Student: The target is Cys-tRNA(Pro)/Cys-tRNA(Cys) deacylase from Coriobacteriales: MAKKDKVQKTNAMRELDRAGISYEARELEGEEDISRGLGVRMAHEAGEDPDSAFKTLVCVAPSGNHVVCCIPVAQEVDLKKAAAAAGEKSLTLFPWRELEGLTGYVRGGCSPIGMKRQLPTLIDERAQLFERISVSGGRRGLSLMVEPDALLDFLGASYADITRV

The starting design is a 63-residue minibinder: SKEFKKEIINAILFIGKEFSSPRIQQRKDFLVRYLKGVDPDDEEEILEALIQFVKNVAKKVKQ

Here is the predicted structure of the unmutated complex.
Amino acid sequence: MAKKDKVQKTNAMRELDRAGISYEARELEGEEDISRGLGVRMAHEAGEDPDSAFKTLVCVAPSGNHVVCCIPVAQEVDLKKAAAAAGEKSLTLFPWRELEGLTGYVRGGCSPIGMKRQLPTLIDERAQLFERISVSGGRRGLSLMVEPDALLDFLGASYADITRV
Amino acid sequence: SKEFKKEIINAILFIGKEFSSPRIQQRKDFLVRYLKGVDPDDEEEILEALIQFVKNVAKKVKQ
């Protein structure tokens, strides 16, 4: 039996491992806080800038196309800016009840990494302020610290200005 | 100060001119836009933008 602490690997972690992308996995201790301010709390406990914690939102266009938006947890997506960046007429938030069927992830554990199908992905330009950002690791309470350019290249994503002022 | 912010923006522009990498250019363009909206008295934030830019450029050059 292994005596070392280890985080059970998710599909997101396995995909980063296969790609040779460096990351640091972090899990929140104390289950009572897991549903509120999770990304901000995890960054604070690690001594990281809270603005470097990113959440993953899935949007859908009238065309039926999906667009993944990674933005700072404290910010709100600007659906008009995101639509323009994605080349869509408009976007709305994808229904959370359908999220698992589309992505393979549950609400509160949605990673931009390792979705059932890789979807077009936008990362907010603010990611470029940081050496590393955190994203969900694919389950509630798990985050992965990664270099934003490495994440961008892995996802085939684009940086864009997609948050509300 | 306004003068400090202007000097930091000019440093980012000057450094960015020396590299043709599209990723460096994209980061330069973003940082210049970002800093224009930052309070000139938030000098720590302004300086940190330059530091992170230089670190990123150094990594790209080594690649």

Where do they meet?

Tutor: Every structure and outcome here is a computational prediction, with no assay behind it. The site runs from E125 to Y159, so any residue numbered above 100 is the target's.

On binder helix 2, F30 lies against E125, Q128 and L129, Y34 against L129, and Q26 against Y159. R23 forms salt bridges with D149 and D153, and R33 with E125. R27 pairs with D149, rests on Q128 and hydrogen-bonds to its backbone. On helix 3, K55 and K59 pair with E131, while N56 and K60 engage D149. Each candidate modifies the working design, meaning the best so far.

Student: What does the replacement R27W do?

Tutor: It is predicted to destabilize the complex severely. Tryptophan cannot reproduce arginine's salt bridge to D149, and its bulk may fit poorly beside Q128. No reliable bound structure emerges, so both explanations are inferences.

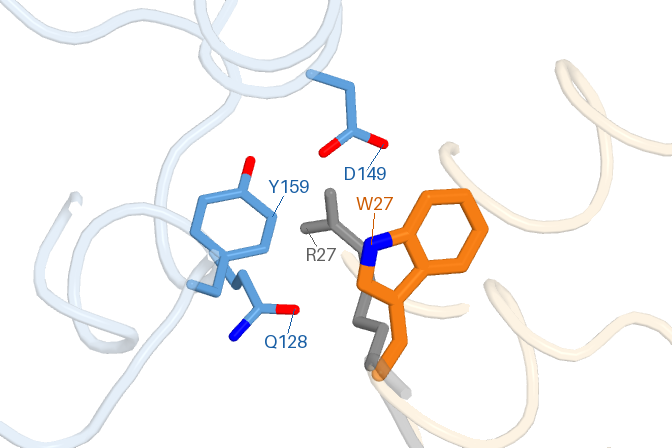
R27W near target Q128, D149 and Y159, with the old side chain gray, the new one orange and target residues blue. In every panel, a dashed line is a polar contact in that particular model; the text follows the consensus of the predictions, so the two can differ.

Student: And R23G/F30M/Y34F, all on helix 2?

Tutor: Computed binding goes down sharply, and the binder's placement becomes uncertain. Glycine removes the charge facing D149 and D153, methionine replaces the ring lying over Q128 and L129, and phenylalanine drops the hydroxyl of Y34. Their effects cannot be separated.

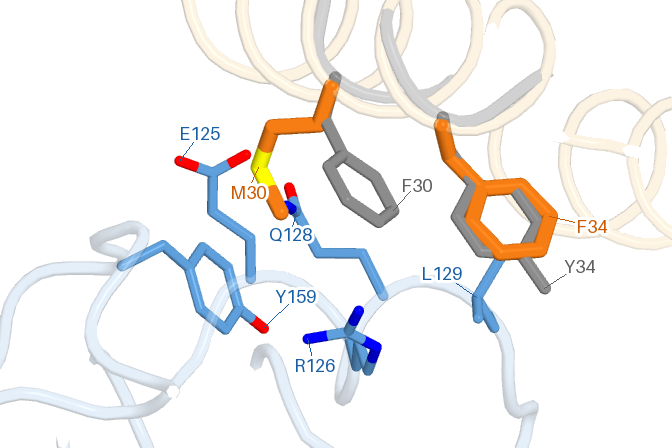
F30M and Y34F laid onto the earlier pose, with target E125, R126, Q128, L129 and Y159.

Student: How does R23H/F30N fare?

Tutor: It is predicted to be very damaging, leaving no trustworthy pose. Histidine is mostly neutral and probably a poor partner for the two aspartates, while small, polar asparagine offers little of the packing surface of F30.

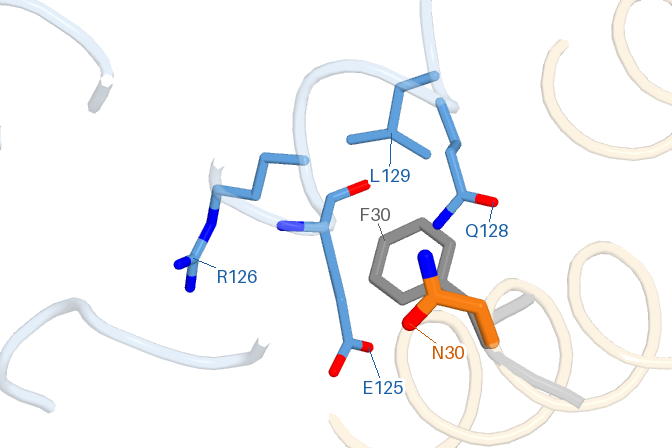
F30N laid onto the earlier pose, with target E125, R126, Q128 and L129.

Student: What about R23N/R27Y/Y34L?

Tutor: This candidate is predicted to destabilize the complex greatly. Both arginines facing D149 become neutral, and the ring against L129 gives way to leucine. Lost charge pairing is a plausible cause, though the new contacts cannot be assigned.

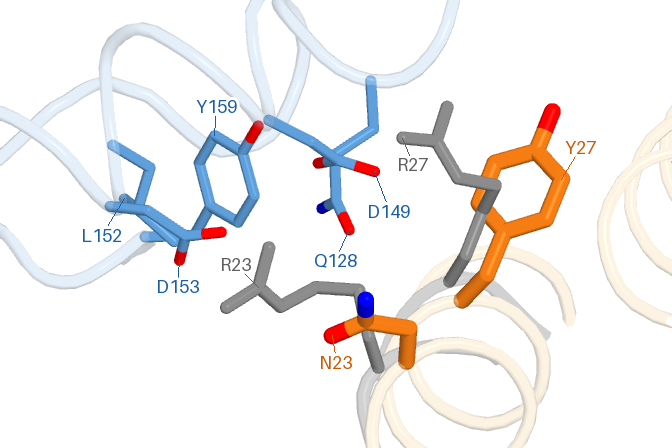
R27Y and R23N near target Q128, D149, L152, D153 and Y159.

Student: On helix 3, what happens with K55Y?

Tutor: Computed binding goes down. Lysine forms a salt bridge with E131, whereas tyrosine finds no lasting partner, so a useful contact seems to go uncompensated. The starting sequence remains the working design.

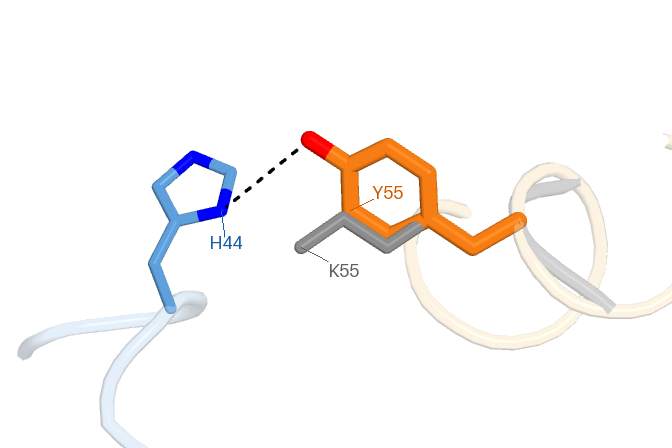
K55Y with the old binder laid onto the new pose, showing target H44.

Student: And Q52V, on the same helix?

Tutor: It is predicted to stabilize the complex and enters the working design. Glutamine only grazes L129, F130 and E131, but valine settles against L129 and F130. A compact nonpolar side chain probably suits these hydrophobic neighbors better than a flexible amide that prefers water.

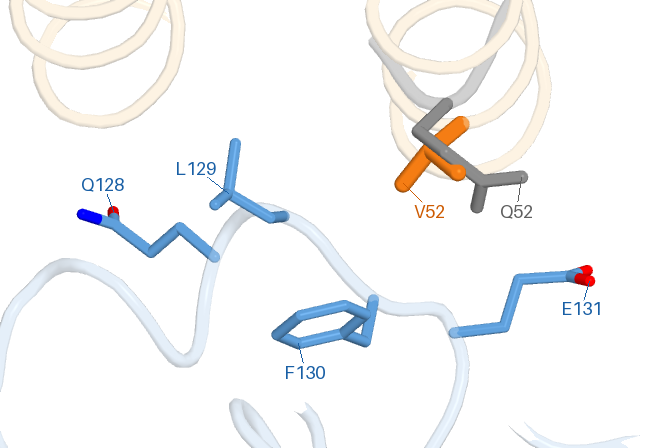
Q52V beside target Q128, L129, F130 and E131.

Student: What comes of G16A/E45Y/A49V?

Tutor: Computed binding goes up, and all three are carried forward. The contacts do not explain why. Position 16 on helix 1 and position 49 on helix 3 have no steady target partner before or after, Y45 merely brushes L129, and V52 loses its packing there. Alanine might steady helix 1, or removing E45 might ease repulsion from an acidic site, but neither is isolated.

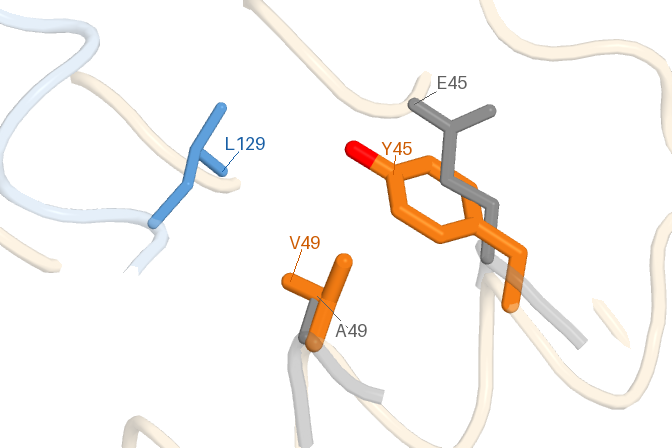
E45Y and A49V with target L129.

Student: Back on helix 2, how does Q26F/F30I do?

Tutor: It is predicted to be highly damaging, with no dependable bound arrangement. In the working design, Q26 lies against Y159, and F30 spans E125, R126, Q128 and L129. Isoleucine may cover that patch poorly, or the new ring at 26 may crowd Y159.

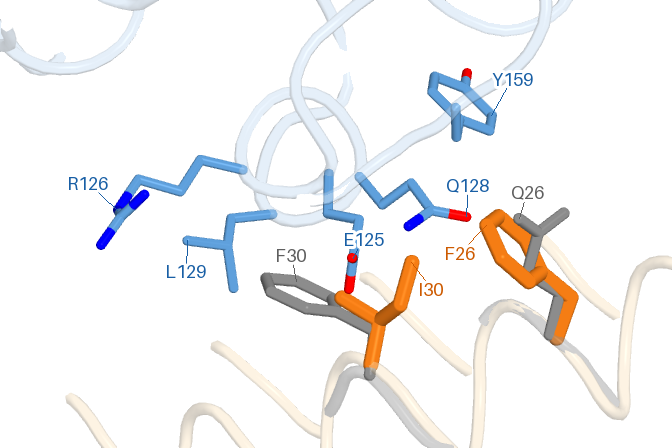
F30I and Q26F laid onto the earlier pose, with target E125, R126, Q128, L129 and Y159.

Student: What is the effect of R27N?

Tutor: It is predicted to destabilize the complex. Asparagine only skims Q128 and D149, losing arginine's backbone hydrogen bond and salt bridge, and binder N56 also loses its bond to D149. Polarity without length or charge seems insufficient here.

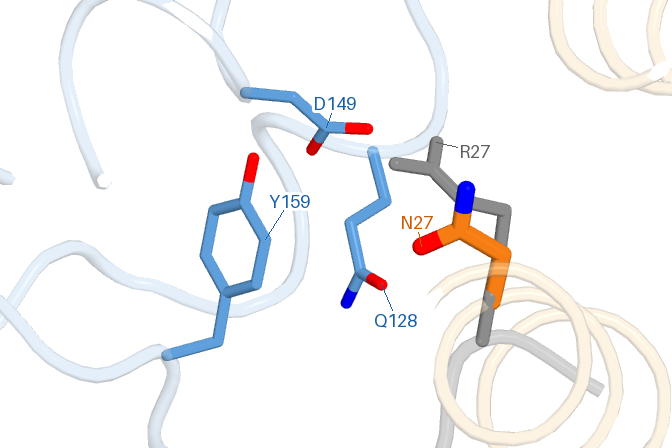
R27N near target Q128, D149 and Y159.

Student: And R23S/V49A/K55I?

Tutor: Computed binding goes down steeply. Serine gives up the salt bridges to D149 and D153 and the packing against L152. I55 still touches E131 but cannot pair with its charge, and position 49 stays out of steady contact. V52 regains L129, which apparently cannot offset the missing ion pairs.

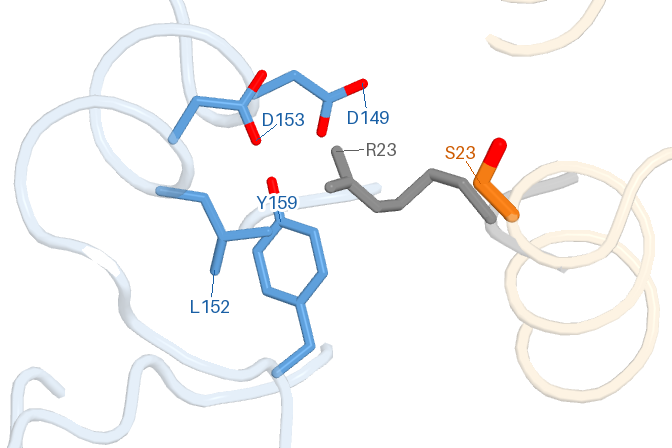
R23S near target D149, L152, D153 and Y159.

Student: What does F30L do by itself?

Tutor: It is predicted to destabilize the complex strongly. Leucine keeps E125 and Q128 but loses R126 and L129. Binder L31 picks up L129, while K55 stops packing against E131. Since leucine is also hydrophobic, this single replacement suggests that the broad, flat shape of phenylalanine matters.

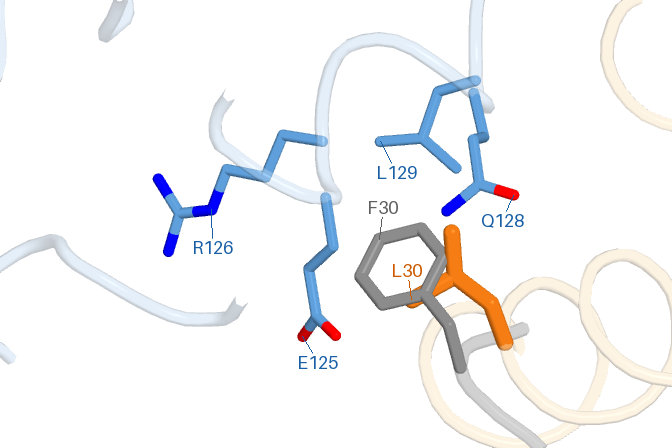
F30L with target E125, R126, Q128 and L129.

Student: How about F30I/V52E/N56H?

Tutor: The combination is predicted to be severely damaging, and the binder cannot be placed with confidence. It removes the ring at 30, alters the hydrogen-bond partner of D149 at 56, and puts a negative charge where valine meets F130 and acidic E131. Any of these could contribute.

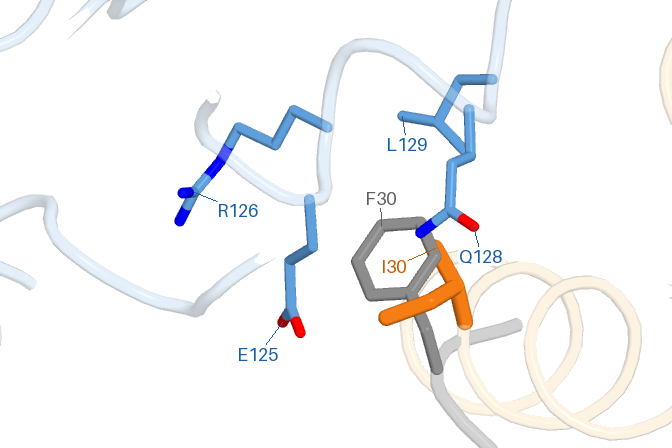
F30I with target E125, R126, Q128 and L129.

Student: What happens with R27K/F30Y/L31K?

Tutor: Computed binding goes far down, again without a credible pose. Lysine keeps the charge at 27 but lacks arginine's forked hydrogen-bonding group. Tyrosine adds a hydroxyl to a packed ring, and K31 brings charge near L129, which L31 only grazes. Two replacements look conservative, but this candidate cannot show whether either is tolerated alone.

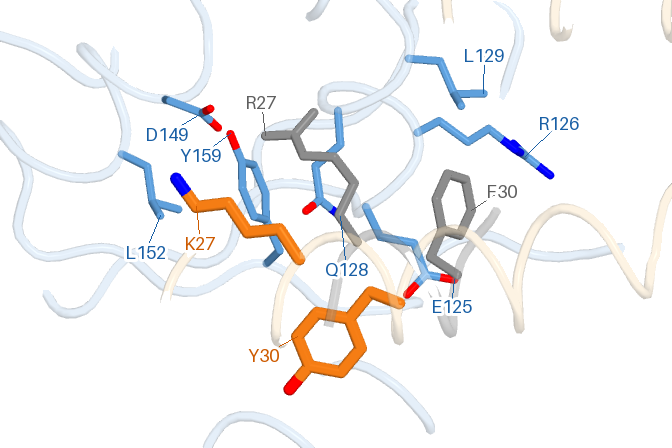
F30Y and R27K with target residues including E125, Q128, L129 and D149.

Student: And Q26R/R33I/V49M?

Tutor: These are predicted to destabilize the complex greatly. Isoleucine cannot keep the R33 salt bridge to E125, and arginine changes the side chain against Y159, while V49 has no steady contact to lose. The new pose is too uncertain to single out a cause.

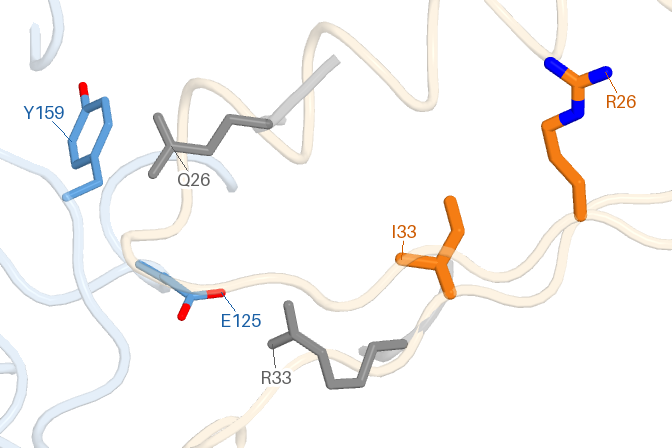
Q26R and R33I laid onto the earlier pose, with target E125 and Y159.

Student: What does Y45V/N56K give?

Tutor: It is predicted to be advantageous, and both replacements join the working design. K56 hydrogen-bonds to the backbone of F130, whereas N56 bonds to D149. V45 drops the faint touch on L129. Binder R27 trades its bond to the Q128 backbone for another with that residue, and K60 loses its salt bridge to D149. Lysine's reach may help, but the credit belongs to the pair.

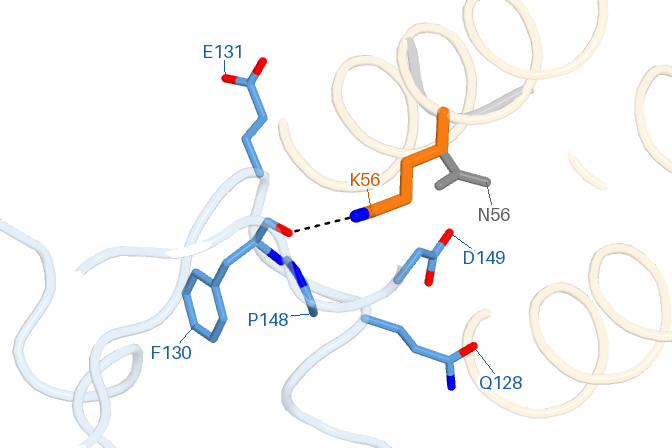
N56K among target Q128, F130, E131, P148 and D149.

Student: How does R23G fare alone?

Tutor: Computed binding goes down sharply. The salt bridge to D153 disappears, as do the hydrogen bonds from Q26 to the Y159 backbone, R27 to Q128, and K56 to the F130 backbone, although K56 now pairs with D149. R23 may hold the wider interface in register, and glycine may also loosen the helix.

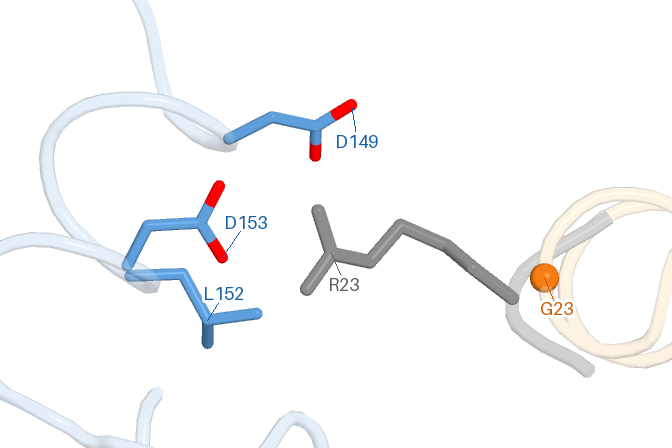
R23G near target D149, L152 and D153.

Student: What about R27V/R33S/Y34I?

Tutor: This candidate is predicted to be very damaging. V27 scarcely reaches Q128 and loses D149, S33 loses E125, and I34 leaves L129 for a glancing contact with R126. R23 gains D149 and V52 gains L129, but V52 and K56 both let go of F130. The loss probably reflects several weakened contacts together.

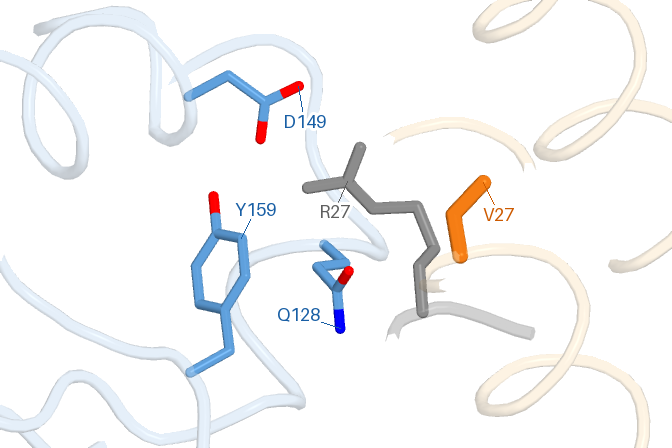
R27V near target Q128, D149 and Y159.

Student: And R27M?

Tutor: Computed binding goes down. Methionine still lies against Q128 but supplies neither the hydrogen bond nor the salt bridge. R23 takes up D149, Q26 exchanges its bond to Y159 for packing, and V52 and K56 lose F130. A long, flexible chain seems to do only part of arginine's job.

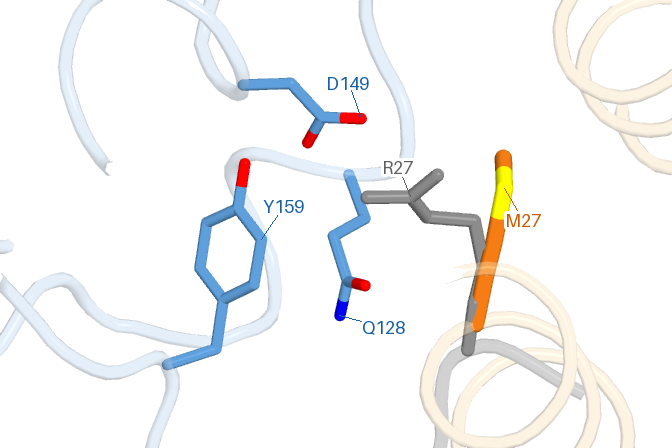
R27M near target Q128, D149 and Y159.

Student: Which design comes out best overall?

Tutor: The one carrying G16A/E45V/A49V/Q52V/N56K, with a confidently modelled interface and computed binding far above the start: SKEFKKEIINAILFIAKEFSSPRIQQRKDFLVRYLKGVDPDDEEVILEVLIVFVKKVAKKVKQ

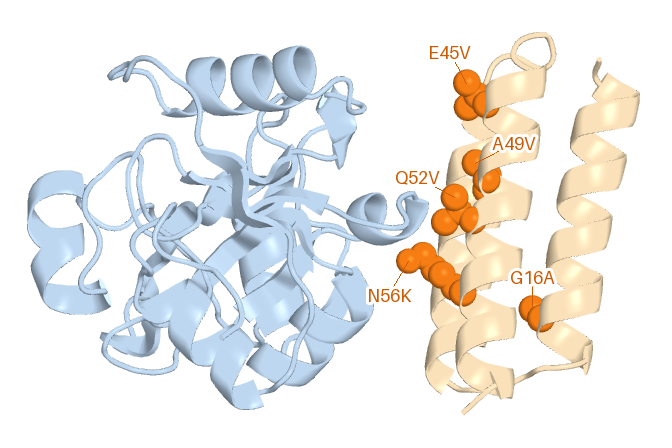
The final complex, with the target pale blue, the binder pale orange and side chains that differ from the start as orange spheres.

Student: So what does this target want from a binder?

Tutor: The predictions favor positive side chains around a small hydrophobic center. On helix 2, single replacements support arginine at 23 for D153, arginine at 27 for D149 and Q128, and phenylalanine at 30 across E125, R126, Q128 and L129. Q26 at the Y159 backbone, R33 at E125 and Y34 at L129 also look useful, though they change only in combinations.

On helix 3, the predictions favor a compact nonpolar residue at 52 against F130 and lysine at 55 for E131. Lysine at 56, reaching the F130 backbone, is favored as part of a pair, and K59 meets E147 in the final model. They argue against neutralizing the charges that face the acidic residues, exchanging the F30 ring for leucine and, less certainly, placing charged side chains against L129 and F130.